Student: A helical proline stands out at this site on the target, a cytochrome c domain-containing protein from Planctomycetota.

Target sequence: MVNVKRTIAYHAFFLAFFSLCSGFSSVSGQEGEEVNPKKLFEYHCATCHGEDGNGTKRGHELKVPNLTDPEWQSTKKDEEILNSITNGKNKMPRWSDKLKPVEIRVLAGYVRKLVLKKRP

Starting minibinder: SELERRFMRLMEMLYEAEDESMIAPFLELVRLRRKVREDPSEKNKAEFREAMEAFQVKIEAILNQ

Structure prediction before any mutation:
Amino acid sequence: MVNVKRTIAYHAFFLAFFSLCSGFSSVSGQEGEEVNPKKLFEYHCATCHGEDGNGTKRGHELKVPNLTDPEWQSTKKDEEILNSITNGKNKMPRWSDKLKPVEIRVLAGYVRKLVLKKRP
Amino acid sequence: SELERRFMRLMEMLYEAEDESMIAPFLELVRLRRKVREDPSEKNKAEFREAMEAFQVKIEAILNQ
């Protein structure tokens, strides 16, 4: 039986290998600005959600969800988290006016990772 | 419980390693556990048990790297 995963991986590696020999690489390095999701979260979100996502006193008064809660996370599709940051939700401000789309996407991913950082 | 504490230590290790591969399987387990809690049919229990076994296999693979 042929292993389809191995075949696909071999094809991808082969194409990438030959692309490198053509001297075509001058454009791929133009994206010099690195987005740091931890710093973005701490600067923009932590006032209410806390640096660890468990919420602050102010956040609790506004009834923000505990971002580290697996039950809460399991009820949310990736698109729902992205939309809440983009357009706002309840008392959370929308961020589409202040953050670039790529920054909002990395923040949504960072929120997902908070489910791994569970407090004792 | 000891089992719960070992699980949480594992999740913290994955966070520090920036290993996101277990997030989706973990959240699926949480969803299936809720499904059993809301409807404890044998079908739902079997589905959760199979997901737990698959999750444990993935965990063991990571720990044995």

How do they meet?

Tutor: All structures and binding effects here are computed, not measured. That proline is Pro70; residues we discuss above position 65 are the target's, and the rest are the binder's. The binder's second helix lies across Pro70, Glu71, Gln73 and Ser74 and reaches Arg112, Lys113 and Leu116, while its first helix meets the Leu116 region. Each step modifies the baseline, the best design so far.

Student: What about Glu12→Asp/Leu27→Phe? Glu12, in the first helix, grazes Leu116; Leu27, in the second, rests against Gln73, Ser74 and Arg112.

Tutor: Predicted affinity falls sharply. No reliable complex emerges, so new contacts are unknown, but the ring may fit leucine's space poorly.

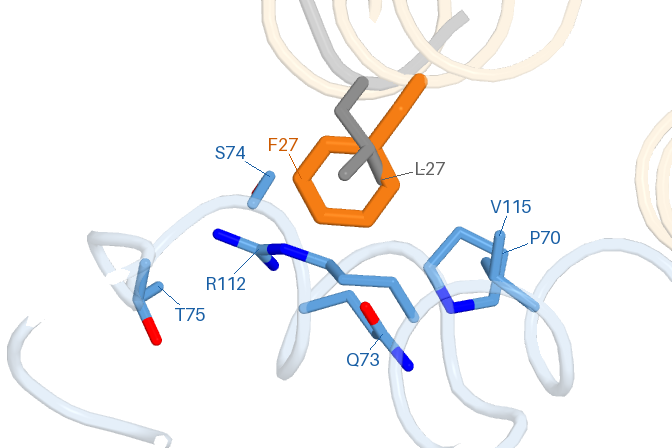
Leu27→Phe overlaid on the baseline near Gln73, Ser74 and Arg112, with the old side chain gray, the new orange and target residues blue. Dashes in these pictures mark polar contacts in a single prediction; a bond that most other predictions lack is treated as absent in the text.

Student: Arg33 and Arg37, farther along the second helix, both form salt bridges with Glu71. And Arg33→Asn/Arg37→His?

Tutor: That ranks lower, with an uncertain placement. Shorter, largely neutral side chains probably give up the attraction to the carboxylate.

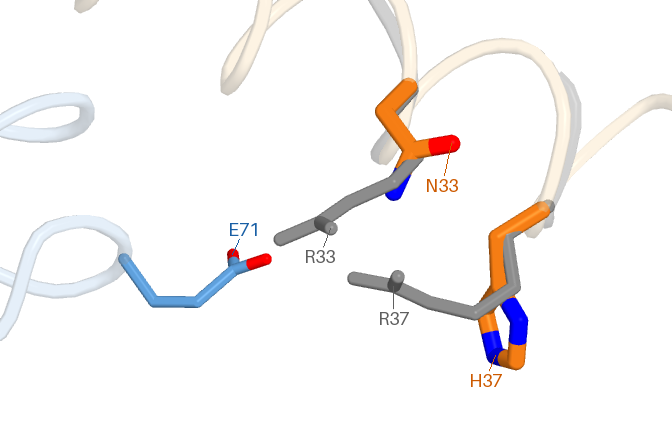
Arg33→Asn/Arg37→His overlaid on the baseline beside Glu71.

Student: Tyr15 contacts Lys113, Leu116 and Lys117; Val30 contacts Pro70, Glu71 and Ser74. What does Tyr15→Val/Val30→Asn do?

Tutor: It is expected to reduce affinity. The geometry is unresolved, but valine may lack tyrosine's reach, and an amide may suit proline's nonpolar ring poorly.

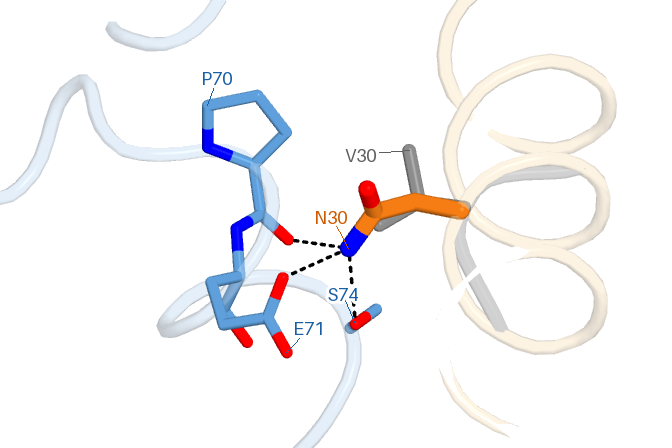
Val30→Asn beside Pro70, Glu71 and Ser74.

Student: How does Met11→Phe/Leu27→Trp fare, with Met11 lying against Leu116 and Leu27 against Gln73, Ser74 and Arg112?

Tutor: It is computed to be strongly unfavorable and gives no dependable arrangement. Either rigid ring could crowd a space that a more flexible chain fills.

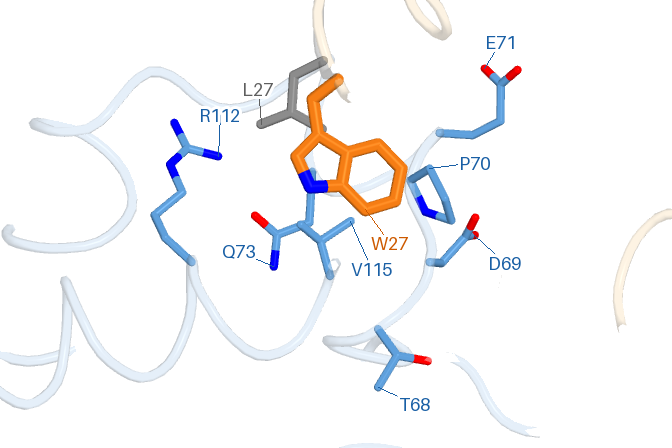
Leu27→Trp overlaid on the baseline near Pro70, Gln73 and Arg112.

Student: Leu27→Asn/Arg34→His changes that same leucine and an arginine that pairs with Glu71 and hydrogen-bonds to Ser74. What follows?

Tutor: Predicted affinity decreases greatly. Without a trustworthy structure, I can only infer that nonpolar packing and charge pairing suffer.

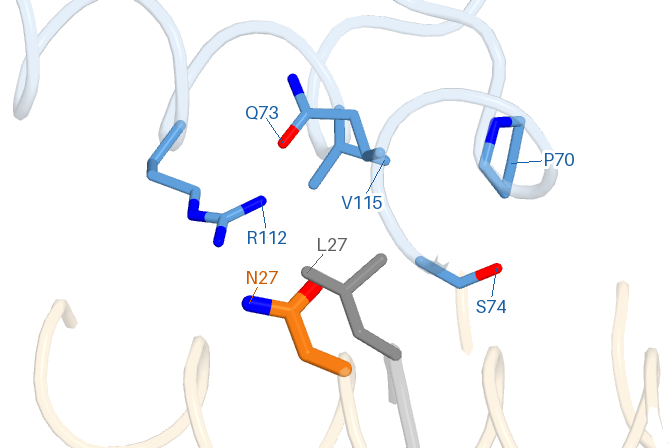
Leu27→Asn overlaid on the baseline near Gln73, Ser74 and Arg112.

Student: And Glu12→Arg/Leu27→His, at the light Leu116 contact and the patch beside Arg112?

Tutor: It ranks far lower, and its contacts cannot be assigned. Histidine's polar ring may replace leucine badly, though the charge reversal could also matter.

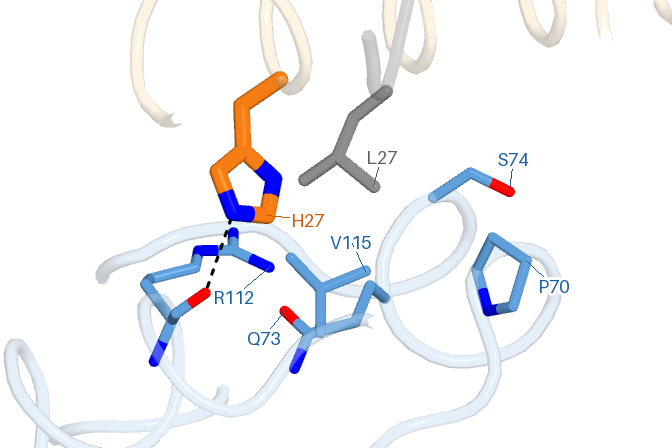
Leu27→His among Pro70, Gln73, Ser74 and Arg112.

Student: Ile23 sits against Lys113 and Leu116, one turn from where Leu27 meets Arg112. What of Ile23→Gln/Leu27→Val?

Tutor: Predicted affinity falls steeply, leaving no clear binding mode. Glutamine brings polarity to a greasy contact, and valine may be too short.

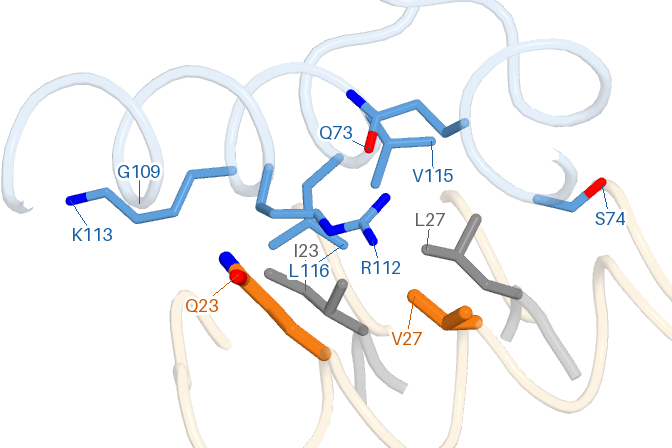
Ile23→Gln/Leu27→Val overlaid on the baseline near Ser74, Arg112, Lys113 and Leu116.

Student: Glu20 also lies against Lys113, forming a salt bridge. What happens with Glu20→Ser/Ile23→Lys?

Tutor: The pair is expected to reduce affinity greatly. The docking is uncertain, but removing an acid and adding a base near Lys113 plausibly turns attraction into repulsion.

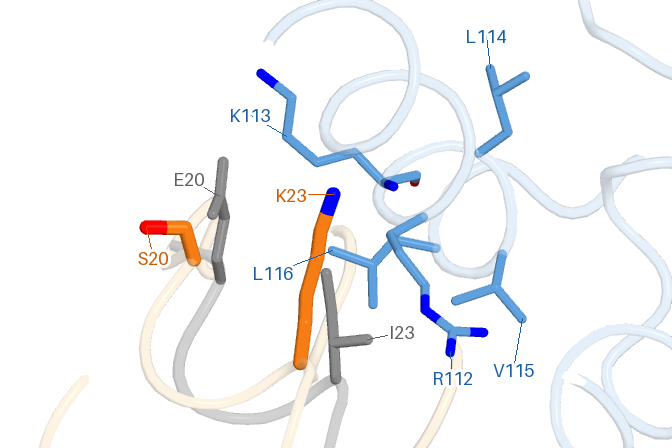
Glu20→Ser/Ile23→Lys overlaid on the baseline near Lys113 and Leu116.

Student: How about Glu20→Gln/Arg34→Leu, altering partners of Lys113 and Glu71?

Tutor: That is computed to be very unfavorable, with no settled placement. Neither replacement can form a salt bridge, which may loosen both ends of the helix's footprint.

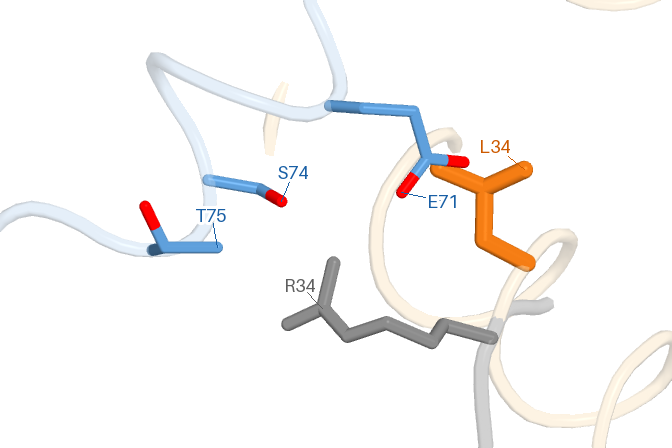
Arg34→Leu overlaid on the baseline beside Glu71, Ser74 and Thr75.

Student: Asp19, in a loop, just brushes Leu116, while Arg34 engages Glu71 and Ser74. And Asp19→Leu/Arg34→Tyr?

Tutor: Predicted affinity decreases sharply, and the interface is undefined. Tyrosine lacks arginine's charge, and losing aspartate might unsettle the start of the second helix.

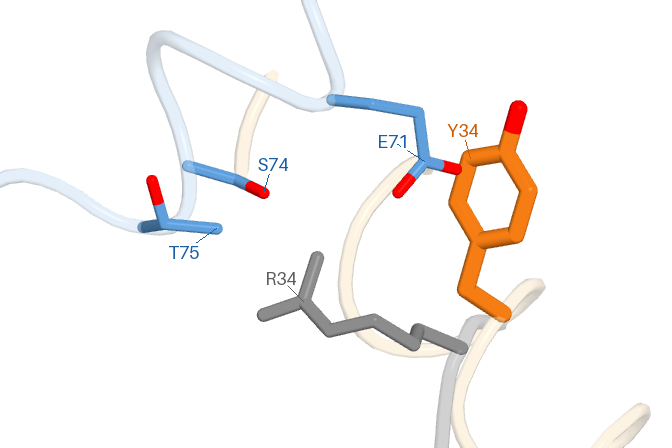
Arg34→Tyr overlaid on the baseline beside Glu71, Ser74 and Thr75.

Student: What about Val30→His/Arg34→Tyr, where both original residues touch Glu71 and Ser74?

Tutor: It ranks much lower. No credible complex shows why, though rings on neighboring turns could hold the helix off the target.

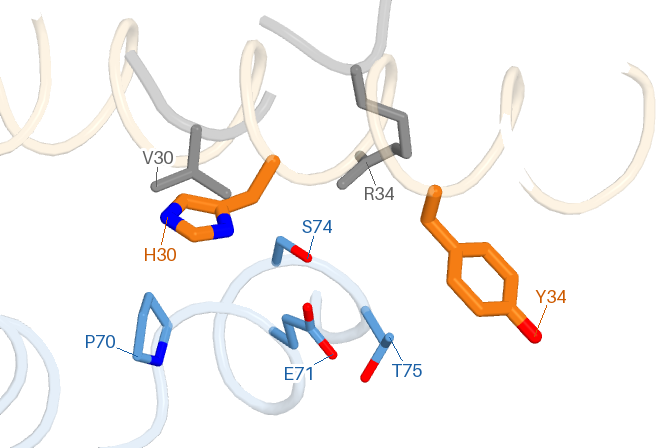
Val30→His/Arg34→Tyr facing Pro70, Glu71, Ser74 and Thr75.

Student: Met8, in the first helix, skims Lys118 and Arg119; Ile23 leans on Lys113 and Leu116. What does Met8→Gln/Ile23→Asn give?

Tutor: A large fall in predicted affinity, without reliable contacts. Like the glutamine and lysine variants, it suggests that position 23 prefers a nonpolar side chain, although none isolates that substitution.

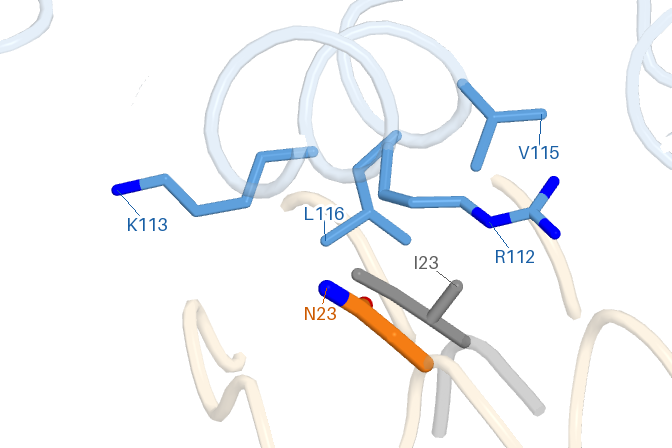
Ile23→Asn overlaid on the baseline near Lys113, Val115 and Leu116.

Student: Loop residue Glu18 has no consistent target contact, and Val30 meets Pro70, Glu71 and Ser74. And Glu18→Gln/Val30→Ala?

Tutor: Predicted affinity rises, and this becomes the baseline. Gln18 hydrogen-bonds to the Leu116 backbone, while Ala30 touches only Pro70. Elsewhere, Glu12 gains a salt bridge to Lys118, Leu14 meets Leu116 and Tyr15 meets Lys118, though Arg34 loses its bridge to Glu71. Glutamine can donate a hydrogen bond where glutamate cannot, and alanine may let the helix settle differently. Either could be responsible.

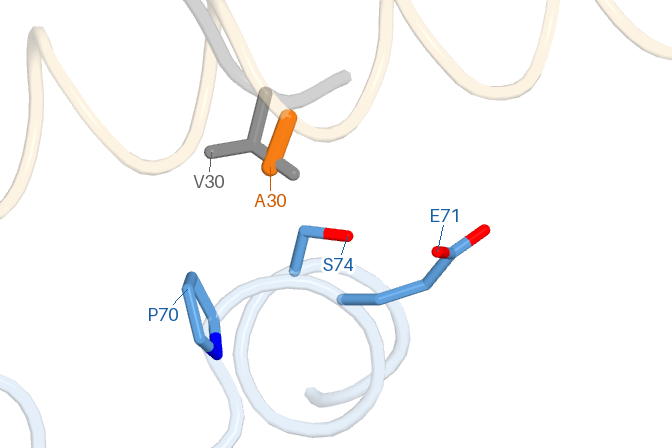
Val30→Ala beside Pro70, Glu71 and Ser74.

Student: What about Glu12→Gln/Gln18→Ile, at that Lys118 bridge and Leu116 hydrogen bond?

Tutor: It ranks far below the new baseline, with no dependable structure. Isoleucine's side chain cannot hydrogen-bond and glutamine is uncharged, so both links are probably compromised.

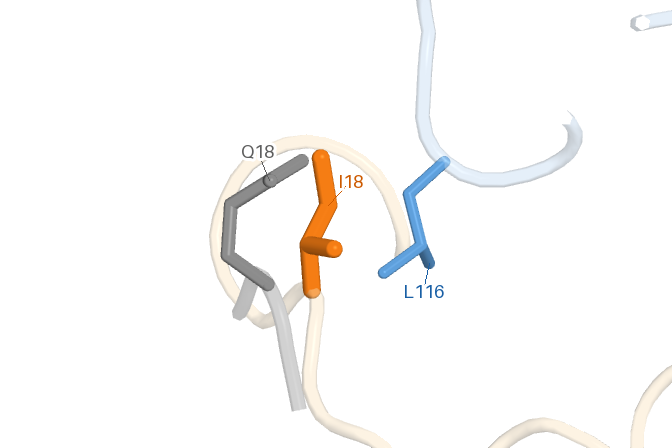
Gln18→Ile overlaid on the baseline beside Leu116.

Student: Leu27 now contacts Pro70, Gln73 and Arg112, with Ala30 also on Pro70. How does Leu27→Gln/Ala30→Asn do?

Tutor: It is computed to be highly unfavorable. The arrangement is uncertain, but burying amides against proline would probably cost them their water without supplying new partners.

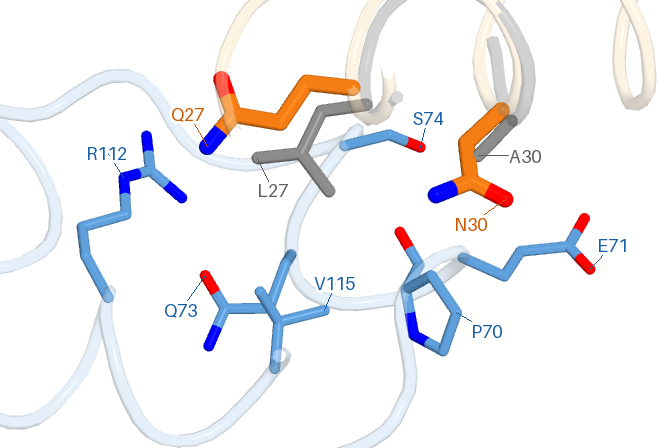
Leu27→Gln/Ala30→Asn overlaid on the baseline near Pro70, Gln73 and Arg112.

Student: Met11 now only grazes Pro70, and Lys58, in the third helix, makes no lasting target contact. What of Met11→Trp/Lys58→Arg?

Tutor: The pair is expected to enhance affinity, and both are carried forward. Trp11 nestles against Pro70, Lys118 and Pro120 and hydrogen-bonds to the Lys118 backbone. Tyr15 gains Arg119 and Pro120 but leaves Leu116, and Glu12 trades its salt bridge for contact with Pro120. Arg58 stays off the interface, so tryptophan seems the likelier contributor, though it is not tested alone. Its broad ring suits proline packing, and its NH can donate a hydrogen bond.

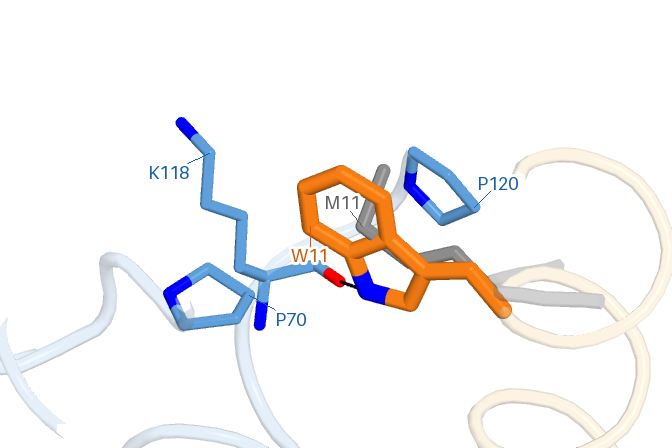
Met11→Trp among Pro70, Lys118 and Pro120.

Student: And Trp11→Glu/Leu14→Phe, changing that ring by the prolines and the leucine on Leu116?

Tutor: Predicted affinity decreases. Glu11 makes no stable contact, while Phe14 still meets Leu116. Glu12 leaves Pro120 and Ala30 leaves Pro70, although Arg34 regains its Glu71 bridge. Lost packing around the prolines probably outweighs that recovery.

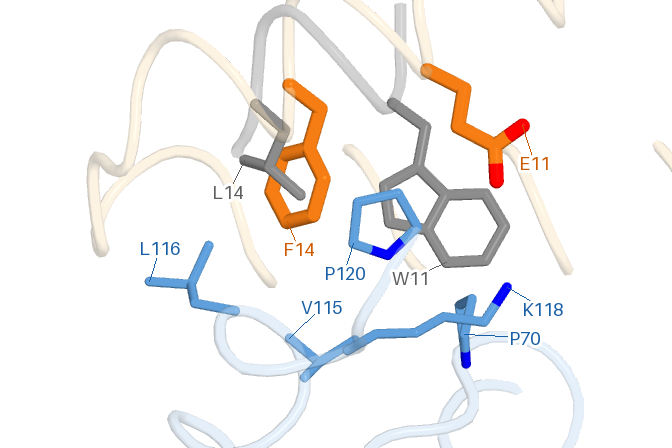
Trp11→Glu/Leu14→Phe near Pro70, Leu116, Lys118 and Pro120.

Student: Which design ranks highest overall?

Tutor: The one carrying Met11→Trp/Glu18→Gln/Val30→Ala/Lys58→Arg. It ranks far higher than the start, and its interface is confidently predicted.

Its sequence: SELERRFMRLWEMLYEAQDESMIAPFLELARLRRKVREDPSEKNKAEFREAMEAFQVRIEAILNQ

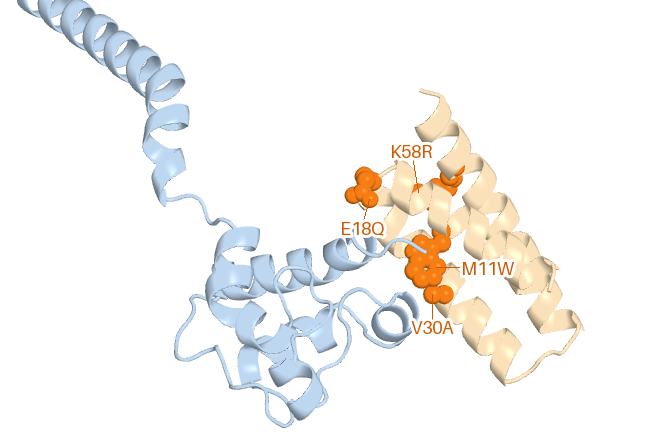
The whole final complex, with the target pale blue, the binder pale orange and side chains that differ from the start as orange spheres.

Student: What does this target want from a binder?

Tutor: Substitutions come in pairs here, so individual preferences are inferences. The predictions favor a nonpolar center: Ile23 against Lys113, Val115 and Leu116, Leu14 on Leu116, and Phe26, Leu27 and a small Ala30 around Pro70. They favor aromatic Trp11 and Tyr15 along the target's tail, with Trp11 and Gln18 hydrogen-bonding to the target's backbone. At the edges, they favor complementary charges: Glu20 for Lys113, Arg37 for Glu71, and Arg34 lying against Glu71 while hydrogen-bonding to Ser74.

They argue against polar residues at 23, aromatic, polar or shorter replacements for Leu27, asparagine or histidine at 30, an acid at 11, and stripping away those edge charges.